Interviewer: How does a small protein grip a surface where greasy leucines and an exposed strand edge sit among charged side chains, mostly glutamates? That is the problem this site on a YdcF family protein from Myxococcota poses for a 64-residue minibinder.

The target is: MYDALVLLGCRIGPGRALSATAERRVEAAARAFAAGLGPSVIVSGGRRWDGHAEAEVLAEALLARGVPEHALVLELLSLSTCENARYSVELAREMGARELGVVTCDWHMRRALAAFERAGVLARPIPALTPALPIPARLVRAGRERVSFWVDRFATWGAL

The starting binder is: QRSMLEAYEEVRRRVSDQYDAAYVFRQDEDGDTVYYFRFRDRRTGRRVVFRVRADDPFDPFEAD

Predicted structure:
């Protein structure tokens, strides 16, 4: 059980449509919230497309998936993974949230956890898993997922 | 009654381009829904906070 979930932003499609990457991340965050893994979701992402920030569009998608409005905290300044972590850790401290679950794609998780560690928090991974693909692509992605698994293990044990 | 994202859109349109939106969150105060919008002055980096009640006419004001 985490004190807060942190959903990391990614590229938004034209007309506020979610990319496949964004949709996977939103679905993972909504499932984690519905499973009771955290009472709130910090939605982090300040890059703008068509005048709308990542966090704004992702929050809209979370609301559509049943995450209540009162559970959402939007972080709208970050332009990089490093800033996602810095500003989300700042918000978490203001909220009294110490244990954080970070939601992002499995292939991005290593960089995300490293950024949170540099910001002063050993966050826990909540990966948005890559769907099954034809056999050759699945083997390549399984190798990346194993690397992400090792990063998560190191990040977890480093908190001691 | 306005949603958080509707209130944000209204505040964003009225706030000078001098400010960048930083944080948006909801707080319930004495049975009222209130939205907080923290902006950052691009020039100075100082924070400016606006409060907007979800059920009031849209006229945001700075909170201390």
């Amino acid at each position: 059980m985490y004190d807060a979930l942190v959903l990391l932003g990614c590229r938004i499609g034209p007309g506020r449509a979610l990319s496949a990457t964004a949709e996977r991340r939103v679905e993972a965050a909504a499932r984690a919230f519905a499973a009771g893994l955290g009472p709130s979701v910090i939605v982090s992402g300040g890059r703008r497309w068509d005048g709308h920030a990542e966090a704004e569009v992702l929050a809209e998608a979370l609301l559509a998936r049943g995450v209540p409005e009162h559970a959402l905290v939007l972080e709208l300044l970050s332009l990089s993974t490093c800033e996602n972590a810095r500003y989300s850790v700042e918000l978490a401290r203001e909220m009294g949230a110490r244990e954080l679950g970070v939601v992002t794609c499995d292939w991005h998780m290593r960089r995300a956890l490293a950024a949170f560690e540099r910001a002063g928090v050993l966050a826990r991974p909540i990966p948005a898993l890559t769907p099954a693909l034809p056999i050759p692509a699945r083997l390549v992605r399984a190798g990346r997922e194993r690397v992400s698994f090792w990063v998560d293990r190191f990040a977890t044990w480093g908190a001691l | 009654q306005r949603s958080m994202l509707e209130a944000y859109e209204e505040v964003r349109r009225r706030v000078s381009d001098q400010y960048d939106a930083a944080y948006v969150f909801r707080q319930d105060e004495d049975g009222d829904t209130v939205y907080y919008f923290r902006f950052r002055d691009r020039r100075t980096g100082r924070r400016v906070v606006f409060r907007v009640r979800a059920d009031d006419p849209f006229d945001p004001f700075e909170a201390d």

Designer: The structures and outcomes here are all computed, and none is measured. Initially, the binder's first strand pairs with the target's Leu74 and Leu76 through backbone hydrogen bonds, while its first helix lies against the target's Glu56, Glu60 and Glu69. Each step makes substitutions in the incumbent, the best binder so far, and is compared with it.

Interviewer: What does Phe25→Leu do in the first strand?

Designer: It is predicted to weaken binding. Phe25 rests against the target's Val73, and with leucine the binder cannot be placed reliably. The broad ring may cover that hydrophobic spot better.

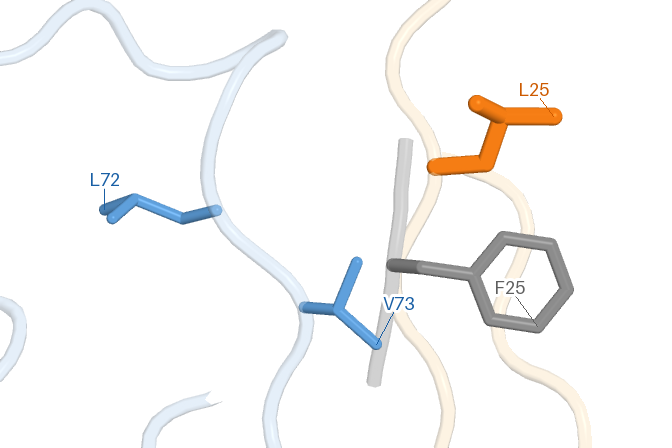
Phe25→Leu beside the target's Leu72 and Val73, with the old side chain gray, the new one orange and target residues blue. Dashes in these pictures mark polar contacts in a single prediction; the text goes by what most predictions agree on, which may be fewer bonds.

Interviewer: And Ala21→Lys with Ala22→Val?

Designer: The pair scores far below the incumbent. Ala21 touches the target's Leu76, while Ala22 bonds to that residue's backbone and meets Leu77. The variant's placement is uncertain. Larger side chains may crowd the pairing, but neither can be blamed individually.

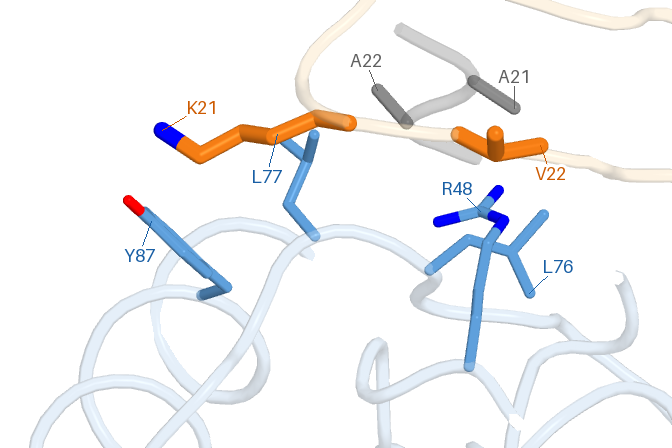
Ala21→Lys and Ala22→Val, laid onto the earlier pose, near the target's Leu76 and Leu77.

Interviewer: What about Met4→Arg, in the helix?

Designer: Predicted binding is much weaker. Met4 lies against the target's Glu69 and makes a backbone hydrogen bond to it; arginine leaves no dependable pose. Despite the nearby acid, this spot seems to prefer a nonpolar chain.

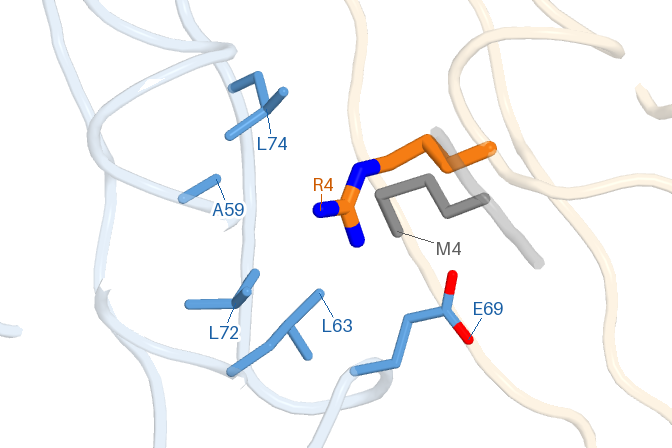
Met4→Arg among the target's Leu63, Glu69, Leu72 and Leu74.

Interviewer: How does Arg12→Met fare with Tyr35→Arg?

Designer: The calculation strongly disfavors them, and the binding arrangement becomes unclear. Methionine removes a positive charge near the target's Arg48, but the second strand loses Tyr35, which leans on and hydrogen bonds to the target's Glu69. That loss could outweigh any relief.

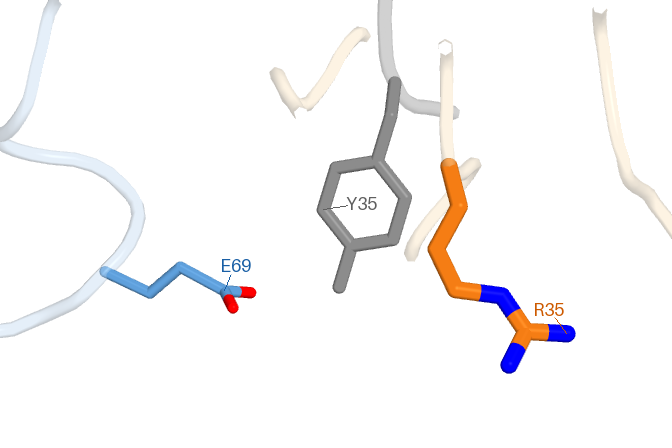
Tyr35→Arg, laid onto the earlier pose, by the target's Glu69.

Interviewer: Suppose the first strand takes Ala22→Phe and Val24→Trp.

Designer: That is computed to be unfavorable. The original residues pair with the backbone of the target's Leu76 and Leu74, respectively. No trustworthy pose emerges with the rings, whose bulk may hold the strands apart.

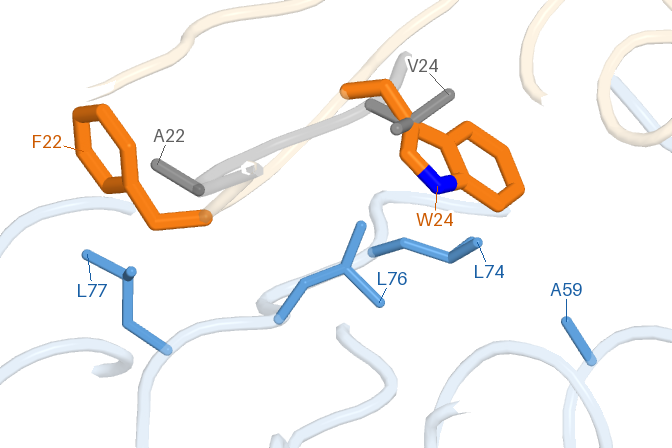
Ala22→Phe and Val24→Trp, laid onto the earlier pose, near the target's Leu74, Leu76 and Leu77.

Interviewer: What comes of Arg38→Tyr in the second strand, with Ala63→Val in a loop?

Designer: Predicted binding is much stronger, and this becomes the incumbent. Arg38 gives up a salt bridge to the target's Glu94, and neither new residue touches the target consistently. The contacts don't explain the gain, and both substitutions carry forward without separate credit.

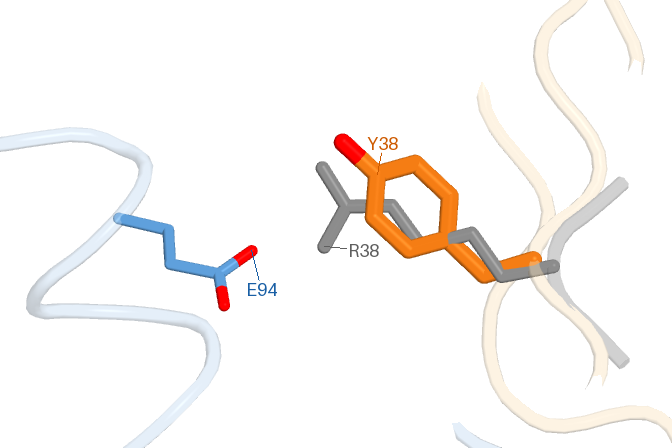
Arg38→Tyr near the target's Glu94.

Interviewer: Does Ser3→His matter, just before the helix?

Designer: It scores about level, so serine stays. Either residue only grazes the target's Glu69, suggesting a peripheral position.

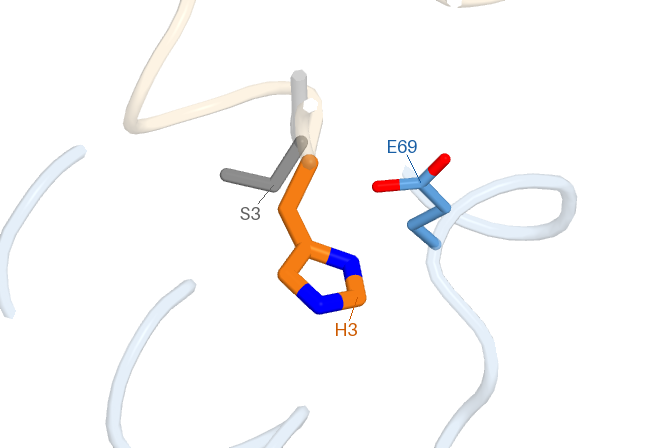
Ser3→His beside the target's Glu69.

Interviewer: And Leu5→Phe, within the helix?

Designer: Predicted binding is essentially unchanged, and leucine remains. Where Leu5 meets the target's Glu60, phenylalanine reaches Leu63, Glu69, Leu72 and Leu74, with a backbone hydrogen bond to Glu69. Meanwhile the binder's Tyr8 gains a hydrogen bond to the target's Glu56 but loses its packing against Glu56 and Leu76. The gains and losses may cancel.

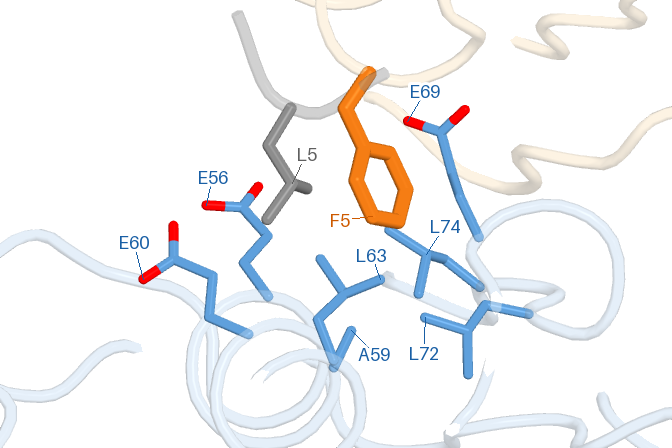
Leu5→Phe with the target's Glu60, Leu63, Glu69, Leu72 and Leu74.

Interviewer: What happens with Ser3→Phe and Glu9→Ile?

Designer: Together they are predicted to weaken binding sharply. Ser3 only brushes the target's Glu69, and Glu9 sits near the like-charged Glu56, yet the variant has no convincing pose. Those contacts offer little explanation; exposing greasy side chains to water may be costly.

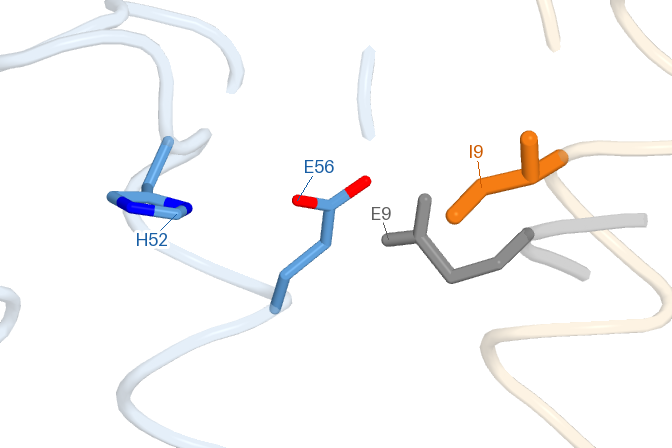
Glu9→Ile near the target's His52 and Glu56.

Interviewer: Back in the first strand, how about Tyr23→Ile with Val24→Phe?

Designer: This step is computed to be highly unfavorable. Tyr23 lies against the target's Glu75 and Leu91, and Val24 pairs with Leu74; their replacements cannot be positioned with confidence. A ring at position 24 again accompanies a loss, hinting at limited room, though again it has company.

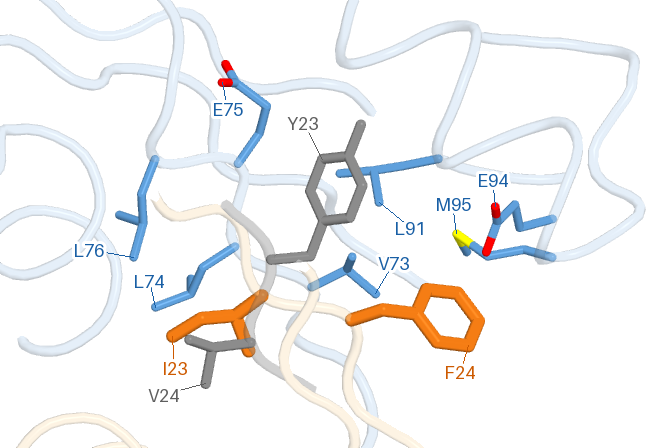
Tyr23→Ile and Val24→Phe with the target's Leu74, Glu75, Leu76 and Leu91.

Interviewer: What does Arg12→Tyr do in the helix?

Designer: It is predicted to strengthen binding and joins the incumbent. Arg12 faces the target's Arg48, positive against positive, whereas tyrosine lies against it and forms a hydrogen bond. Trading repulsion for attraction probably helps. The binder's Tyr8 also gains hydrogen bonds to the target's Arg48 and Glu56, although the binder's Arg40 slips off Leu77.

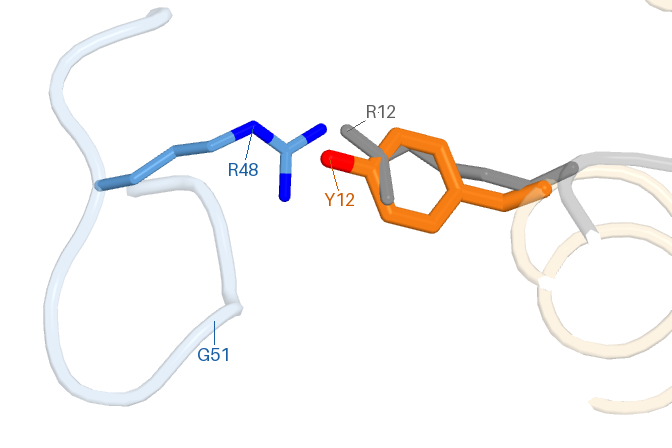
Arg12→Tyr beside the target's Arg48 and Gly51.

Interviewer: And Tyr23→Ala by itself?

Designer: The calculation favors it, so it too is carried forward. Alanine lets go of the target's Glu75 but still touches Leu91. The binder's Val24 now reaches the target's Leu76, and the binder's Arg40 regains Leu77. Removing the ring may let the strands settle together.

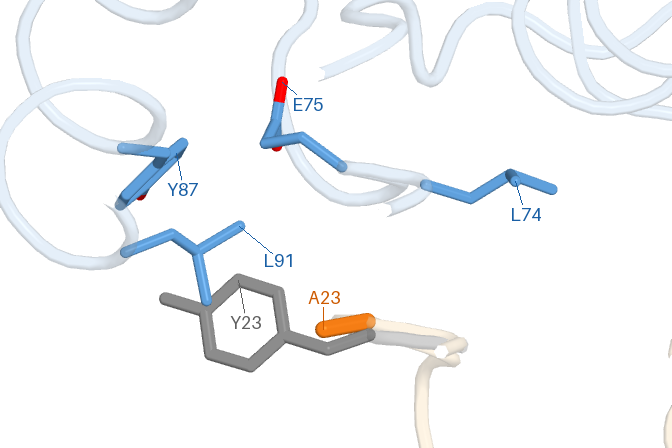
Tyr23→Ala near the target's Glu75 and Leu91.

Interviewer: What about Arg26→Gln in the first strand, with Phe58→Val in a loop?

Designer: The outcome is about neutral, and neither is kept. Glutamine retains the target's His70 but loses arginine's packing and salt bridge with Glu69, which the binder's Tyr35 also releases. Position 58 has no lasting target contact either way. New binder contacts may compensate: Leu5 with the target's Glu69 and Leu74, and Tyr38 with Glu94.

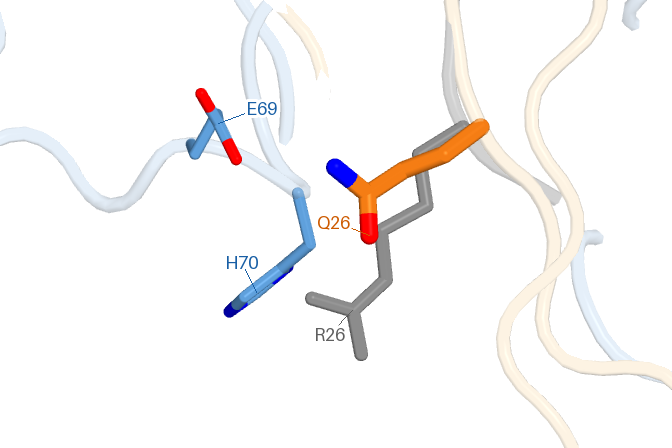
Arg26→Gln, with the old binder laid onto the new pose, by the target's Glu69 and His70.

Interviewer: How do Leu5→Gln and Tyr8→Arg fare in the helix?

Designer: They score below the incumbent. Gln5 still meets the target's Glu60. Arg8 forms a salt bridge with Glu56 and touches Leu74, but lacks tyrosine's hydrogen bond to Arg48 and contact with Leu76. The binder's Tyr12 and Val24 also lose packing against the target's Arg48 and Leu76, respectively. The new contacts, including some elsewhere, apparently fail to repay these losses.

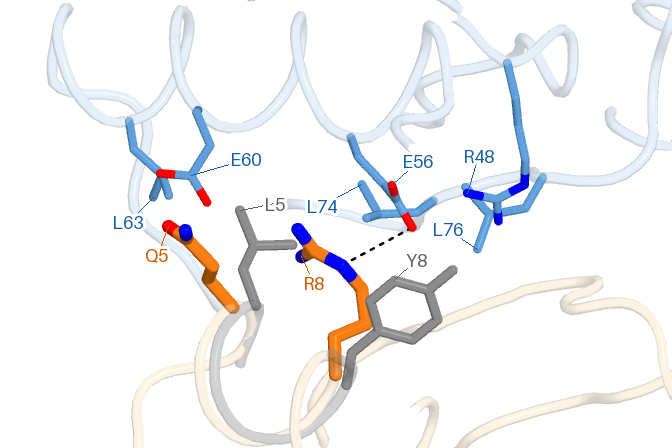
Leu5→Gln and Tyr8→Arg with the target's Arg48, Glu56, Glu60, Leu74 and Leu76.

Interviewer: And Glu9→Asp?

Designer: Predicted binding hardly moves, so glutamate stays. In this incumbent Glu9 just skims the target's His52, while aspartate sits near the negative Glu56. Any repulsion there seems minor.

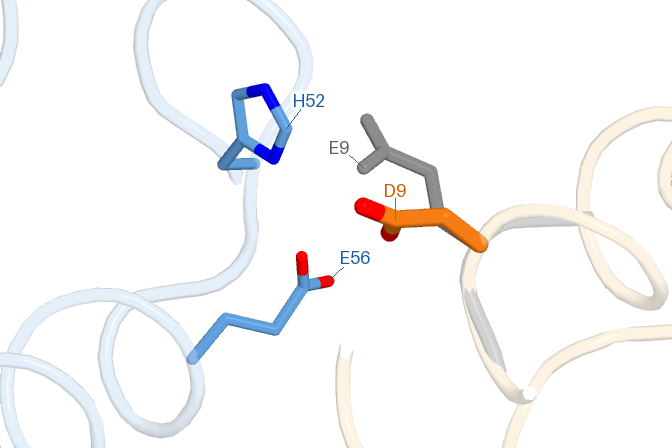
Glu9→Asp near the target's His52 and Glu56.

Interviewer: What does Tyr35→Ala do in the second strand?

Designer: It is strongly disfavored by the calculation, with no reliable pose. Alanine lacks the ring and hydroxyl that engage the target's Glu69. Since the Glu69 contact lapses harmlessly in the step with Arg26→Gln, tyrosine may also support the binder's own fold.

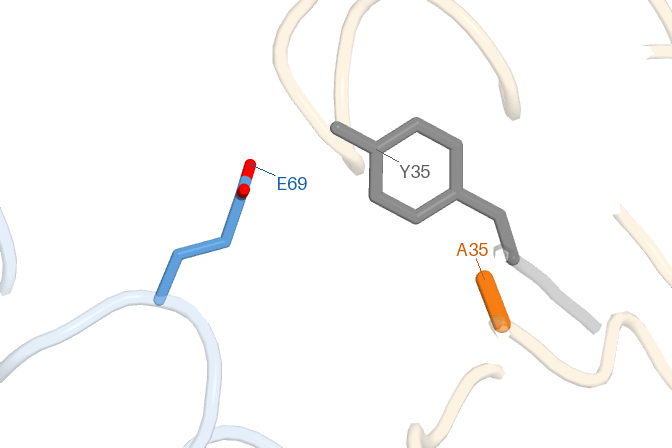
Tyr35→Ala by the target's Glu69.

Interviewer: And Val24→Ala in the first strand?

Designer: It scores much like the incumbent, which keeps valine. Alanine preserves the backbone bond and side-chain contact with the target's Leu74 but misses Leu76. The binder's Tyr8 loses its bond to the target's Arg48, while the binder's Tyr38 reaches Leu91. Backbone pairing seems to matter more here than valine's extra carbons.

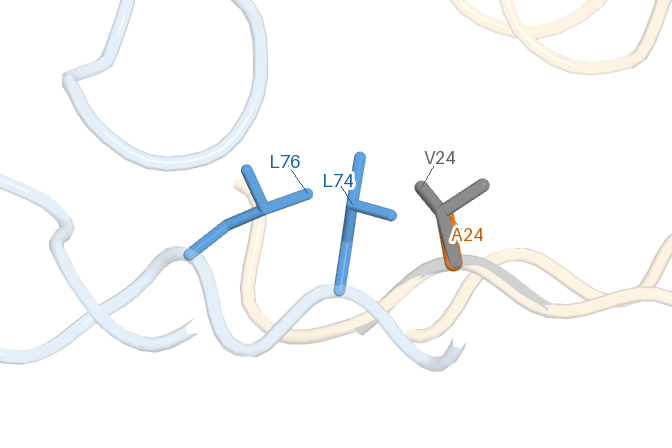
Val24→Ala beside the target's Leu74 and Leu76.

Interviewer: What results from Tyr8→Phe with Arg26→Tyr?

Designer: Predicted binding is far weaker. Phe8 still rests on the target's Glu56 and Leu76 but cannot hydrogen bond to Arg48 or Glu56. Tyr26 stays against the target's Glu69 and His70, without the salt bridge. The binder's Glu9 also approaches the like-charged Glu60, and its Val24 leaves Leu76. Because Gln26 is tolerated without that bridge, I suspect the missing hydroxyl at position 8, but this pair cannot establish it.

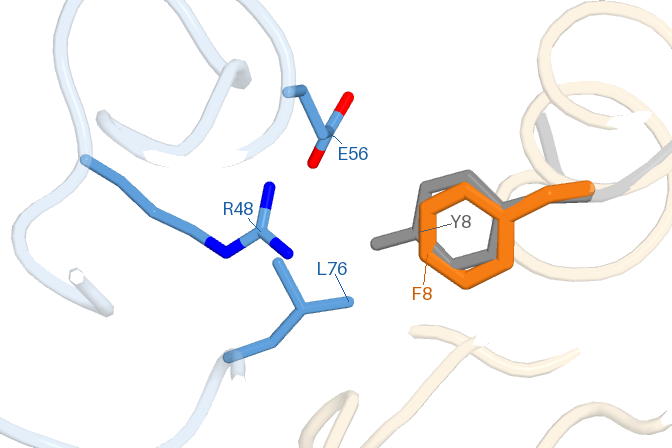
Tyr8→Phe with the target's Arg48, Glu56 and Leu76.

Interviewer: Which design stands best overall?

Designer: The one carrying Arg12→Tyr, Tyr23→Ala, Arg38→Tyr and Ala63→Val. It scores far above the start, and its interface is predicted with confidence.

Its sequence is: QRSMLEAYEEVYRRVSDQYDAAAVFRQDEDGDTVYYFYFRDRRTGRRVVFRVRADDPFDPFEVD

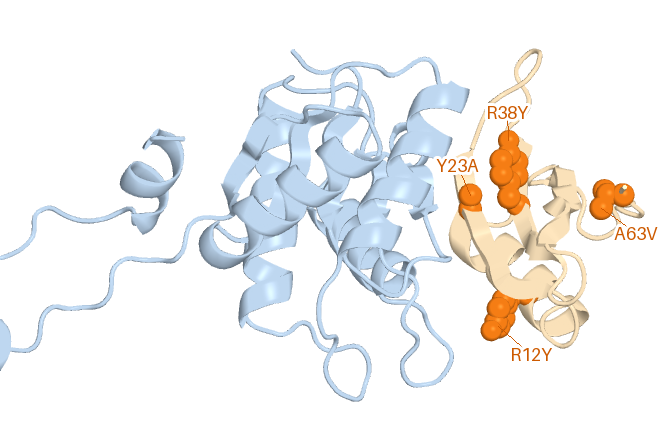
The final complex, with the target pale blue, the binder pale orange and the side chains that differ from the start as orange spheres.

Interviewer: What does this target want from a binder?

Designer: The predictions favor a strand paired with the target's Leu74 and Leu76, with small side chains at binder positions 21 to 24, followed by Phe25 against the target's Val73. In the helix, they favor tyrosine at 8, spanning the target's Arg48, Glu56 and Leu76, and tyrosine over arginine at 12, facing Arg48. Around the target's Glu69, they favor keeping the binder's Met4 and Tyr35, while Arg26's salt bridge appears negotiable. Tyr38 and Val63 are favored as a pair, for reasons the contacts leave open.

The calculations argue against arginine at position 4, alanine at 35 and leucine at 25. From paired substitutions, they also caution against bulky rings at 22 and 24, greasy residues at 3 and 9 together, and adding arginine merely because a target glutamate is close.